The target is the diadenosine tetraphosphate (Ap4A) hydrolase and other HIT family hydrolase-like protein from Caldivirga.

Target sequence: MKIPGVEYKTLCRYCSLSNELLIAEESGYGIYAYDEPFNNGHIVIVPRRHVSLSELSVEELYKALRLVKRAEATLRSVYHPQGLNIGLVAYPHVAFHIVPRWGGDVSFIKVFFNAKPIPETPIQYAERLRRAWRS

Starting binder sequence: HDDDQVALFITIDKDSITAYLFIKENGRSTIYNLTDDDLDDEDDEGLSSDERLIRRLLRIIQRALAIIERFRRRQ

Backbone model:
């Protein structure tokens, strides 16, 4: 039974992301390799607080966008993607998903019929991205 | 209530941006096209390409927030 208005940290996947996948922590945000990646190099950026998009101040939102741009640059240096997909989950815990994009990318239908080989595990690419982020 | 979902999908290719806001409420889905209206004005002169991108993203997200806030006020 959930009590309205009470924050249940154990029910939020973004509150309990694994430190083994942490790439960086900056400006009140954690930057993680995502543990169920849609594509190689899938990153998620989440505030340390359990807050929605509308609860971010304009300053906090601007900081998130600077991190999104840094994530794009980092991914470009490692994977050389053609573009970037951003998936923004607005509530209850805002999450900025950043996914490298290539032309002819695996679609949902392609994943459904065939397993996509992902050459790196999230642990492996978190290590590569961690090093690149530090530069 | 529990299956409500709000997600913003942005695709960035080179300098091209498309953006769609997806709202699922009470089993009904609505999609808003928030692709930038290309308000390229002189206020952006002298900004780096990174700064211009961040500003465009901020505008898109703020438009999404306005719509989301109307959705939440209905509660």
């Amino acid at each position: 039974m959930k009590i309205p208005g009470v924050e249940y940290k154990t029910l939020c996947r973004y509150c309990s992301l694994s430190n083994e996948l942490l790439i960086a922590e900056e400006s009140g945000y954690g930057i993680y390799a995502y543990d169920e990646p849609f594509n190689n190099g899938h990153i998620v950026i989440v505030p340390r607080r359990h807050v929605s998009l509308s609860e971010l101040s304009v300053e906090e939102l601007y900081k998130a966008l600077r991190l999104v741009k840094r994530a794009e640059a980092t991914l470009r240096s490692v994977y050389h993607p053609q573009g970037l997909n951003i998936g923004l989950v607005a509530y209850p815990h805002v999450a900025f998903h950043i996914v490298p994009r290539w032309g002819g990318d695996v679609s949902f239908i392609k994943v459904f019929f065939n397993a996509k080989p992902i050459p790196e595990t999230p642990i492996q690419y978190a290590e590569r991205l961690r090093r690149a982020w530090r530069s | 209530h529990d299956d409500d979902q709000v997600a913003l999908f942005i695709t960035i290719d080179k300098d091209s941006i498309t953006a769609y806001l997806f709202i699922k409420e009470n089993g009904r889905s609505t999609i808003y096209n928030l692709t930038d209206d290309d308000l390229d004005d002189e206020d952006d002169e002298g900004l780096s390409s990174d700064e211009r991108l961040i500003r465009r993203l901020l505008r898109i997200i703020q438009r999404a927030l306005a719509i989301i806030e109307r959705f939440r006020r209905r509660q």

All structures and binding effects described here are computed predictions, not measurements.

## Variant 1: I54A

The starting minibinder is the first working design. Its helix residue I54, which lies against target Y62, L65, R66 and K69, is mutated to alanine. The variant is predicted to bind much more weakly and is dropped. A54 only grazes target L65, so the likely cause is that a methyl group leaves bare a surface that isoleucine covers.

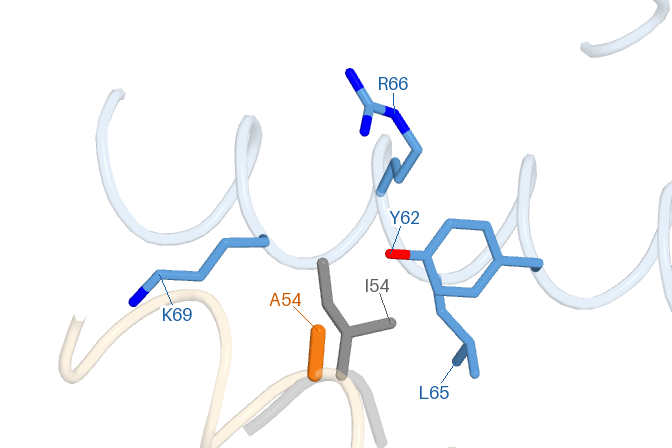
Binder I54A, with the old side chain in gray, the new one in orange, and target Y62, L65, R66 and K69 in blue. Dashes in these pictures mark polar contacts in a single prediction; the text counts only contacts that most of the models share.

## Variant 2: I54Q

Glutamine now replaces the same isoleucine against target Y62, L65, R66 and K69. Predicted binding is much weaker than for the working design, which keeps I54. Q54 touches target Y62 and hydrogen bonds to it but loses the rest of the patch. The polar contact appears to be a poor trade for broad nonpolar packing.

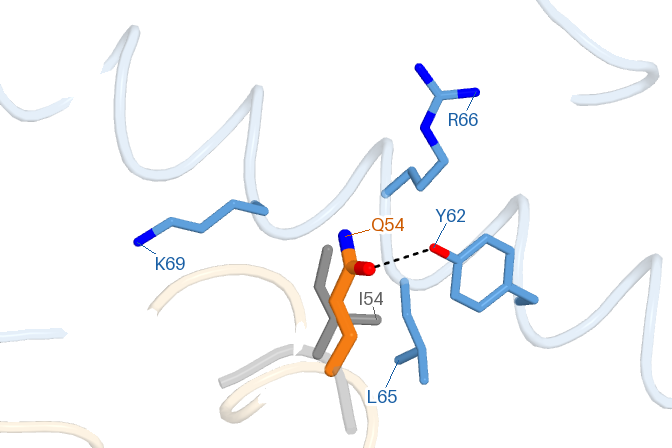
Binder I54Q beside target Y62, L65, R66 and K69.

## Variant 3: D13I, K14Q and D50W

Binder D13, on the first strand, forms a salt bridge with target R101, and loop residue K14 brushes target Q82. On the binder helix, D50 forms a salt bridge with target K69. With D13I, K14Q and D50W together, the binder is predicted to bind more weakly, and none is kept.

I13 and W50 still rest against target R101 and K69, respectively, but cannot pair with their charges, and binder L53 loses contact with K69. The lost salt bridges are a plausible cause, though no mutation can be blamed individually.

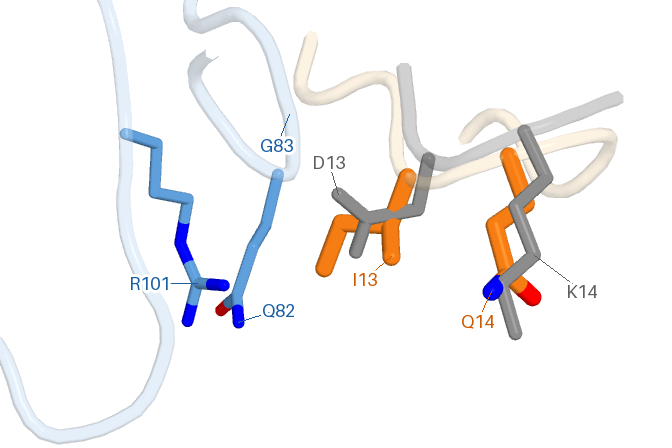
Binder D13I and K14Q near target Q82, G83 and R101.

## Variant 4: D50H, L57F and I68V

These mutations all fall on the binder helix, where D50 pairs with target K69, L57 touches target L65 and I68 skims target A90. The combination is predicted to bind much more weakly and is set aside.

H50 contacts target K69 without the salt bridge, F57 reaches target I86 as well as L65, and V68 has no lasting target contact. Losing the charge pair or crowding the interface with a ring could each contribute, but their effects are not separated.

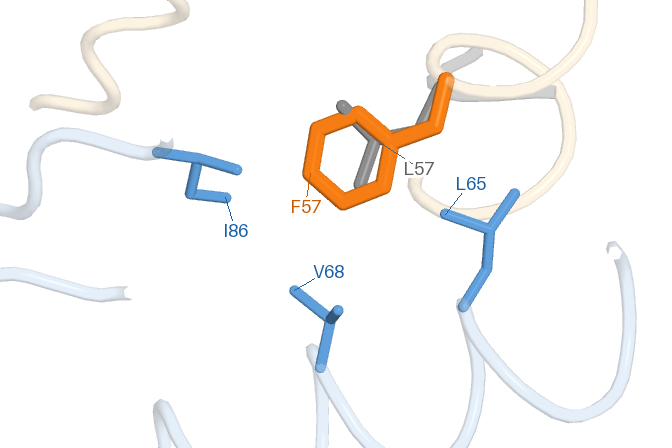
Binder L57F with target L65, V68 and I86.

## Variant 5: V6Y

Tyrosine replaces V6, a first-strand residue that makes a backbone hydrogen bond with target A90 and sits against A90 and Y91. Predicted binding is about the same, and the working design retains valine. Y6 keeps the backbone bond but gives up the packing, which suggests that strand pairing matters more here than the side chain does.

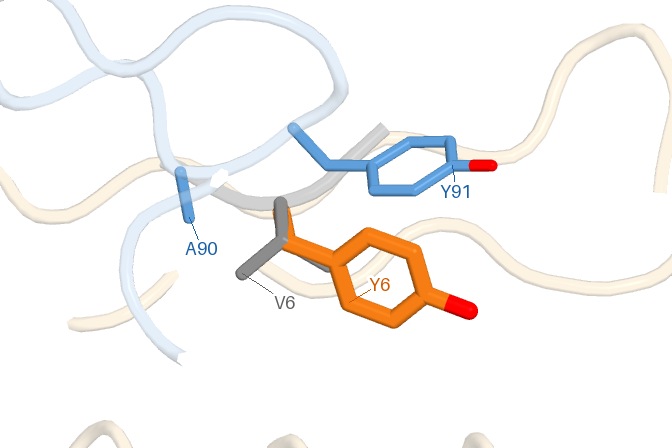
Binder V6Y next to target A90 and Y91.

## Variant 6: I12V, I54V and R74A

Binder I12 pairs with the backbone of target L84 and touches target I86. Binder I54 covers target Y62, L65, R66 and K69, while loop residue R74 has no stable target contact. Shortening both isoleucines to valine and the arginine to alanine leaves predicted binding essentially unchanged, and the mutations are not adopted.

V12 keeps its backbone bond but loses target I86, which binder L57 now touches. V54 still meets target Y62, L65 and K69. Valine is nonpolar and beta-branched like isoleucine, and probably preserves enough of the fit.

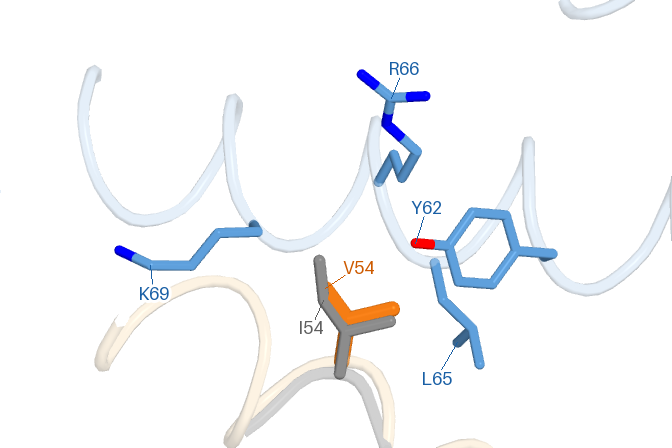
Binder I54V against target Y62, L65, R66 and K69.

## Variant 7: D4N, I54F and L58E

Loop residue D4, which grazes target Y91, becomes asparagine. On the binder helix, phenylalanine replaces I54 against target Y62, L65, R66 and K69, and glutamate replaces L58 against target L61 and L65. This variant is predicted to bind much more weakly, so the working design stands.

N4 settles against target Y91, F54 retains only target L65, and E58 leaves the leucines to hydrogen bond with target Y62. Binder L57 switches from target L65 to I86, and binder I61 loses target L53. A bulky ring and a new charge probably disturb packing along the helix, although their shares are unknown.

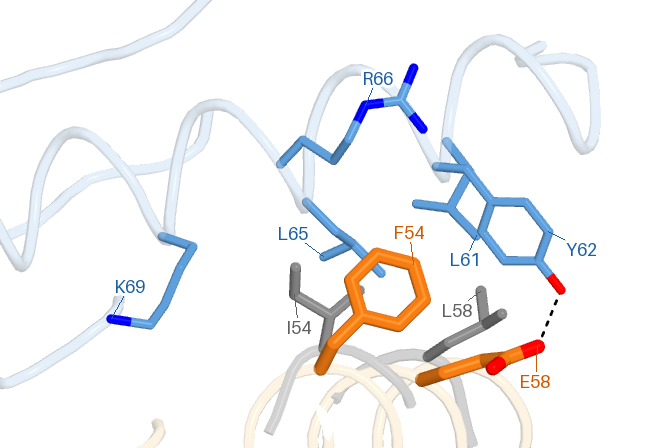
Binder I54F and L58E with target L61, Y62, L65, R66 and K69.

## Variant 8: I61L

Binder helix residue I61 nestles among target L53, L61, L65 and L88. With leucine in its place, the binder is predicted to bind more weakly, and isoleucine stays. The new side chain reaches target L61 and L65 but misses L53 and L88. Since the two residues are isomers, the loss points to shape: moving the branch seems to spoil the fit in this leucine cluster.

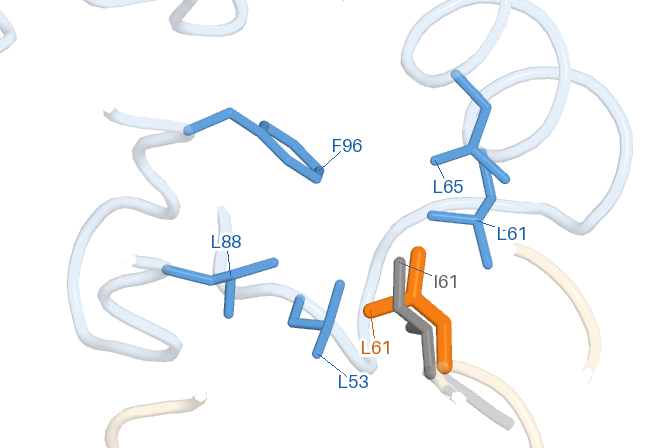
Binder I61L among target L53, L61, L65, L88 and F96.

## Variant 9: I54M

Methionine takes the place of binder I54 against target Y62, L65, R66 and K69. The prediction is weaker binding, and the mutation is discarded. M54 touches the same residues, so the contacts alone do not explain the result. One possibility, consistent with the tolerance of valine, is that a flexible chain costs more to hold in place than a beta-branched one.

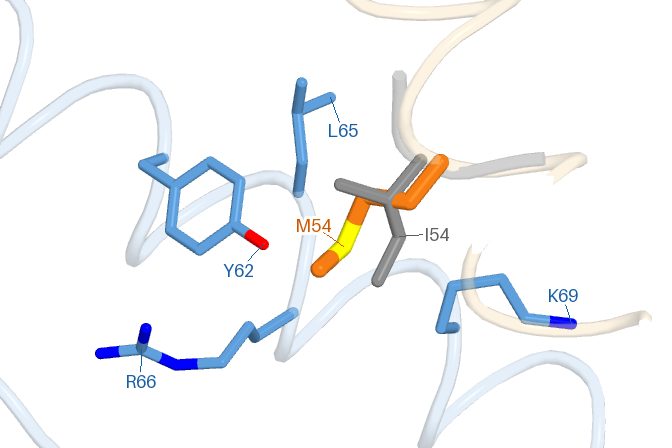
Binder I54M facing target Y62, L65, R66 and K69.

## Variant 10: I12V

I12V is now made alone, at the strand position that bonds to the backbone of target L84 and leans on target I86. The variant is predicted to bind about as tightly as the working design, which keeps I12. V12 holds the backbone bond and loses the I86 contact, suggesting that this side-chain packing adds little.

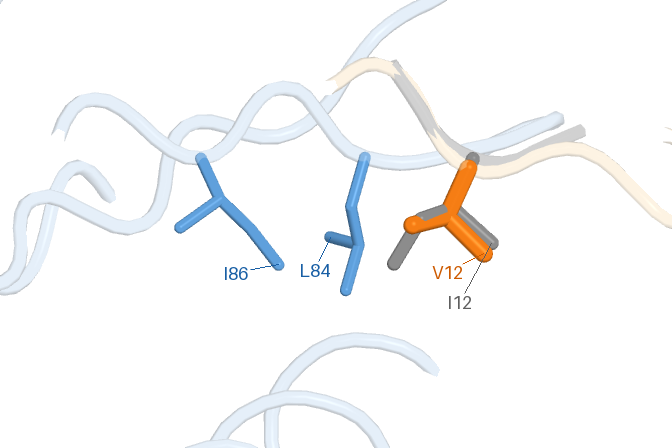
Binder I12V beside target L84 and I86.

## Variant 11: L8F

Binder L8, on the first strand, meets target L88 through both a backbone hydrogen bond and side-chain packing. Phenylalanine here is predicted to weaken binding and is not kept. F8 preserves both interactions and also reaches target L53, so no lost contact accounts for the outcome. The ring may fit awkwardly beside target leucines that binder I61 already covers.

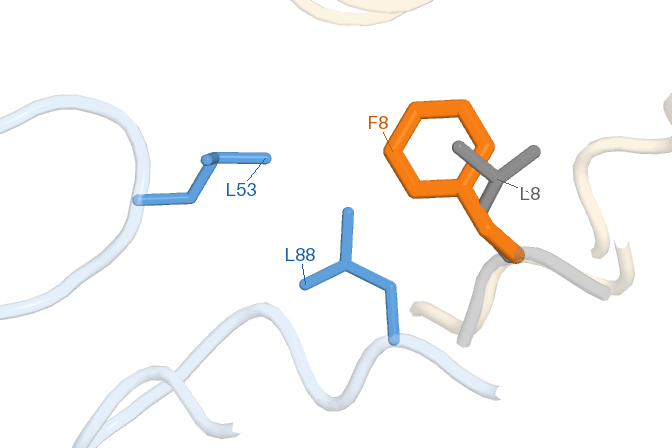
Binder L8F with target L53 and L88.

## Variant 12: F9Y, I10Q and D50F

On the binder's first strand, F9 lightly touches target I86 and G87, and I10 pairs with the backbone of I86. Helix residue D50 forms the salt bridge with target K69. Mutated to tyrosine, glutamine and phenylalanine, respectively, they give a variant that is predicted to bind much more weakly and goes no further.

Y9 hydrogen bonds to target N85 and contacts N85, F108 and F112, Q10 keeps the backbone bond, and F50 lies against target R66 and K69. Binder F22 gains target F113 and binder E51 bonds to target Y62, while binder I54 loses K69. The missing salt bridge and a polar side chain at position 10 may outweigh the additions, but neither is tested alone.

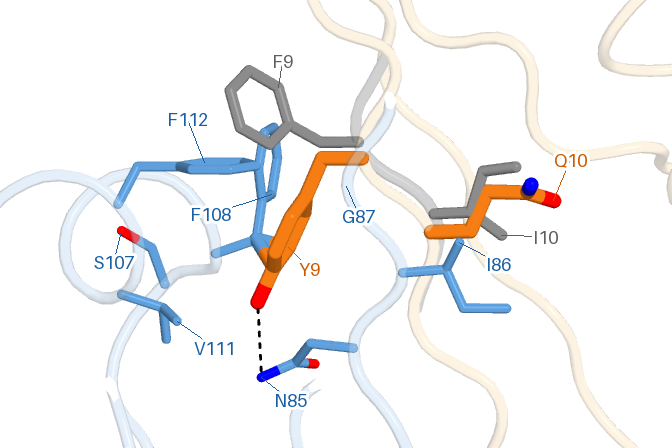
Binder F9Y and I10Q near target N85, I86, G87, F108 and F112.

## Variant 13: F22S

Serine replaces F22, a residue on the binder's second strand with no persistent target contact. The variant is predicted to bind more tightly and becomes the working design. S22 has no persistent contact either, so direct interactions do not explain the gain. Removing the ring might let neighboring binder side chains settle differently.

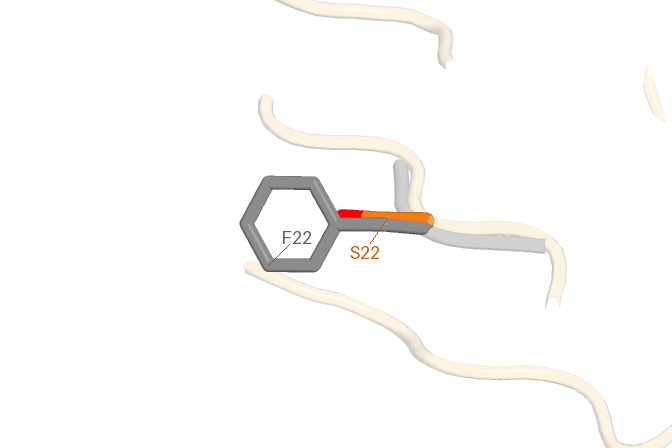
Binder F22S, with no target residue close enough to be drawn.

## Variant 14: A7I, S29R and E42P

Binder A7, on the first strand, only brushes target L88, while S29 on the third strand and E42 in a loop make no lasting contact. Adding A7I, S29R and E42P gives a binder predicted to bind more tightly, and all three join F22S in the working design.

I7 sits against target F112 and F113, and R29 also reaches F113, while P42 stays off the interface. Binder Q5 gains target F113, and binder F9 gains target F108 and I109. Covering this nonpolar, largely aromatic face of a target helix is the likely benefit, though the credit belongs to the set.

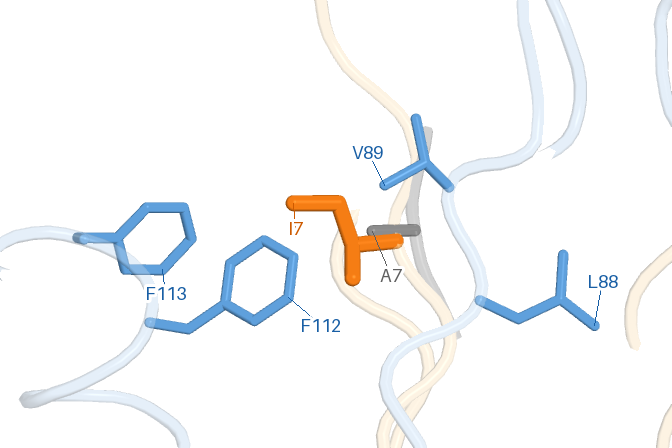
Binder A7I with target L88, V89, F112 and F113.

## Variant 15: D2E

Binder D2, in the N-terminal loop and without a regular target partner, becomes glutamate. Predicted binding is level with that of the new working design, so D2 remains. E2 finds no partner either, and little effect is expected from lengthening such a side chain while keeping its charge.

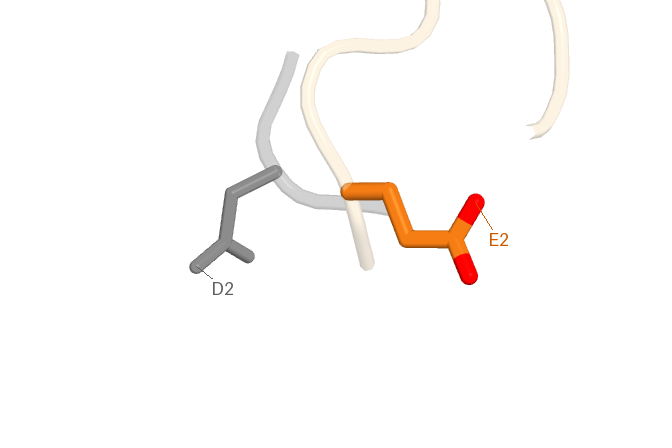
Binder D2E, with no target residue near enough to show.

## Variant 16: L8F

L8F is made again, this time in the updated working design, where L8 still bonds to and rests against target L88. The variant is predicted to bind more weakly, and leucine is retained. F8 keeps both interactions with L88, while binder Q5 loses target F113. A penalty in both backgrounds strengthens the inference that the ring is too bulky for this site.

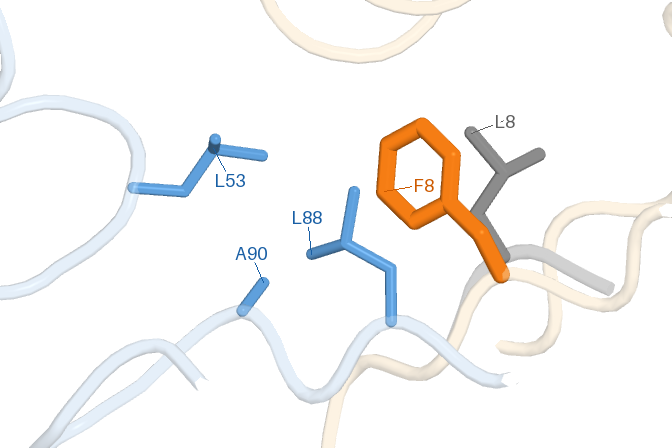
Binder L8F near target L53, L88 and A90.

## Variant 17: D2E, I12V and I61V

Binder D2 has no steady partner, I12 now engages the target only through the backbone of L84, and I61 contacts target L53, L61, L65 and L88. Combining D2E, I12V and I61V makes little difference to predicted binding, and none is carried forward.

E2 remains free and V12 keeps the backbone bond. V61 loses target L65, and binder Q5 loses target F113. Unlike leucine at this position, valine holds on to target L53 and L88, which may be why it is tolerated.

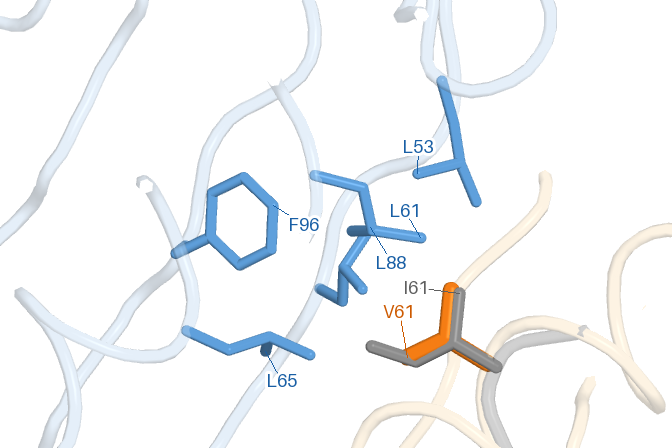
Binder I61V among target L53, L61, L65, L88 and F96.

## Variant 18: K24E, D37V and I61V

Here I61V, in the cluster of target L53, L61, L65 and L88, comes with K24E on the binder's second strand and D37V in a loop. Neither K24 nor D37 has a sustained target contact. The variant is predicted to bind about as tightly as the working design, which is left as it is.

E24 and V37 stay off the interface, and V61 again touches target L53, L61 and L88. Binder I7 gains target G87 and V89, and binder I10 gains target I86, with no net predicted benefit. Beta-branching again seems to suit position 61, although I61V is never tested alone.

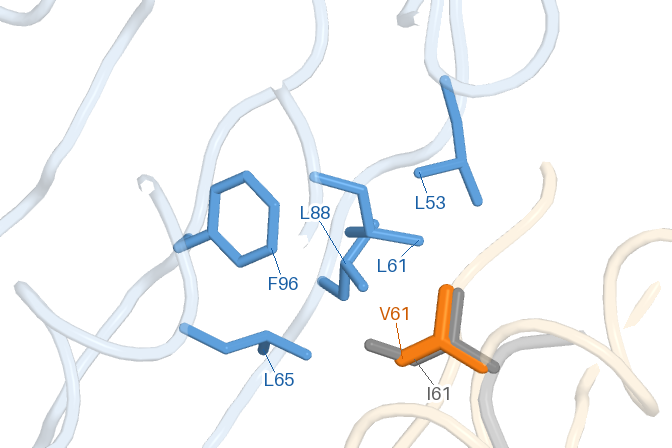
Binder I61V with surrounding target residues L53, L61, L65, L88 and F96.

## The final design

The best design is variant 14, which carries A7I, F22S, S29R and E42P. It is predicted to bind much more tightly than the starting binder, and its interface is modelled with confidence.

Final binder sequence: HDDDQVILFITIDKDSITAYLSIKENGRRTIYNLTDDDLDDPDDEGLSSDERLIRRLLRIIQRALAIIERFRRRQ

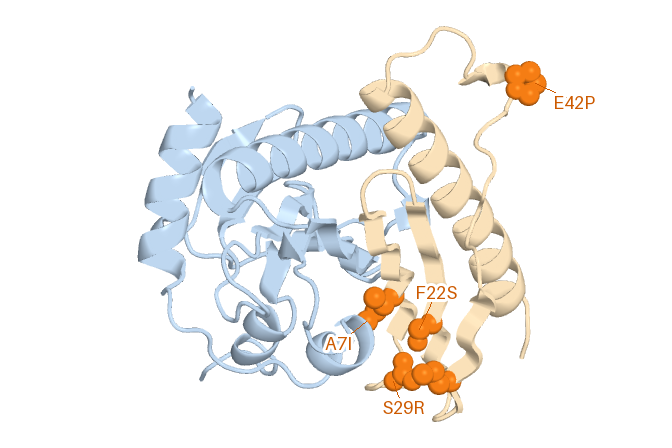
The final complex, with the target in pale blue, the binder in pale orange and the side chains that differ from the start as orange spheres.

## What the predictions favor

The favored binder pairs a strand with the target's sheet, with binder V6, L8, I10 and I12 bonding to the backbones of target A90, L88, I86 and L84, respectively. Position 6 tolerates tyrosine and position 12 valine, but position 8 prefers leucine to phenylalanine. Hydrogen bonds from binder Q5, T11 and E51 to target Y91, N85 and Y62 accompany this pairing, though their value is untested.

The predictions also favor covering target F108, I109, F112 and F113, chiefly with nonpolar binder I7 and F9, flanked by Q5 and R29. Serine is preferred to phenylalanine at binder position 22, for reasons the contacts do not reveal.

On the binder helix, positions 54 and 61 do best with nonpolar, beta-branched side chains. Position 54 faces target Y62, L65, R66 and K69, and position 61 sits among target L53, L61, L65 and L88. Isoleucine suits both, and valine is tolerated in the combinations tried. Binder leucines 57, 58 and 65 extend this nonpolar face. The predictions argue against alanine, glutamine or methionine at 54 and leucine at 61. They also cast doubt on I54F, L57F and L58E, which appear only alongside other mutations.

Finally, the predictions favor keeping acidic binder residues at 13 and 50, opposite target R101 and K69. Every variant that removes one of these salt bridges is predicted to bind more weakly, although each carries other changes. Trading a charge pair or a close aliphatic fit for a larger ring or an extra hydrogen bond is best avoided on this target.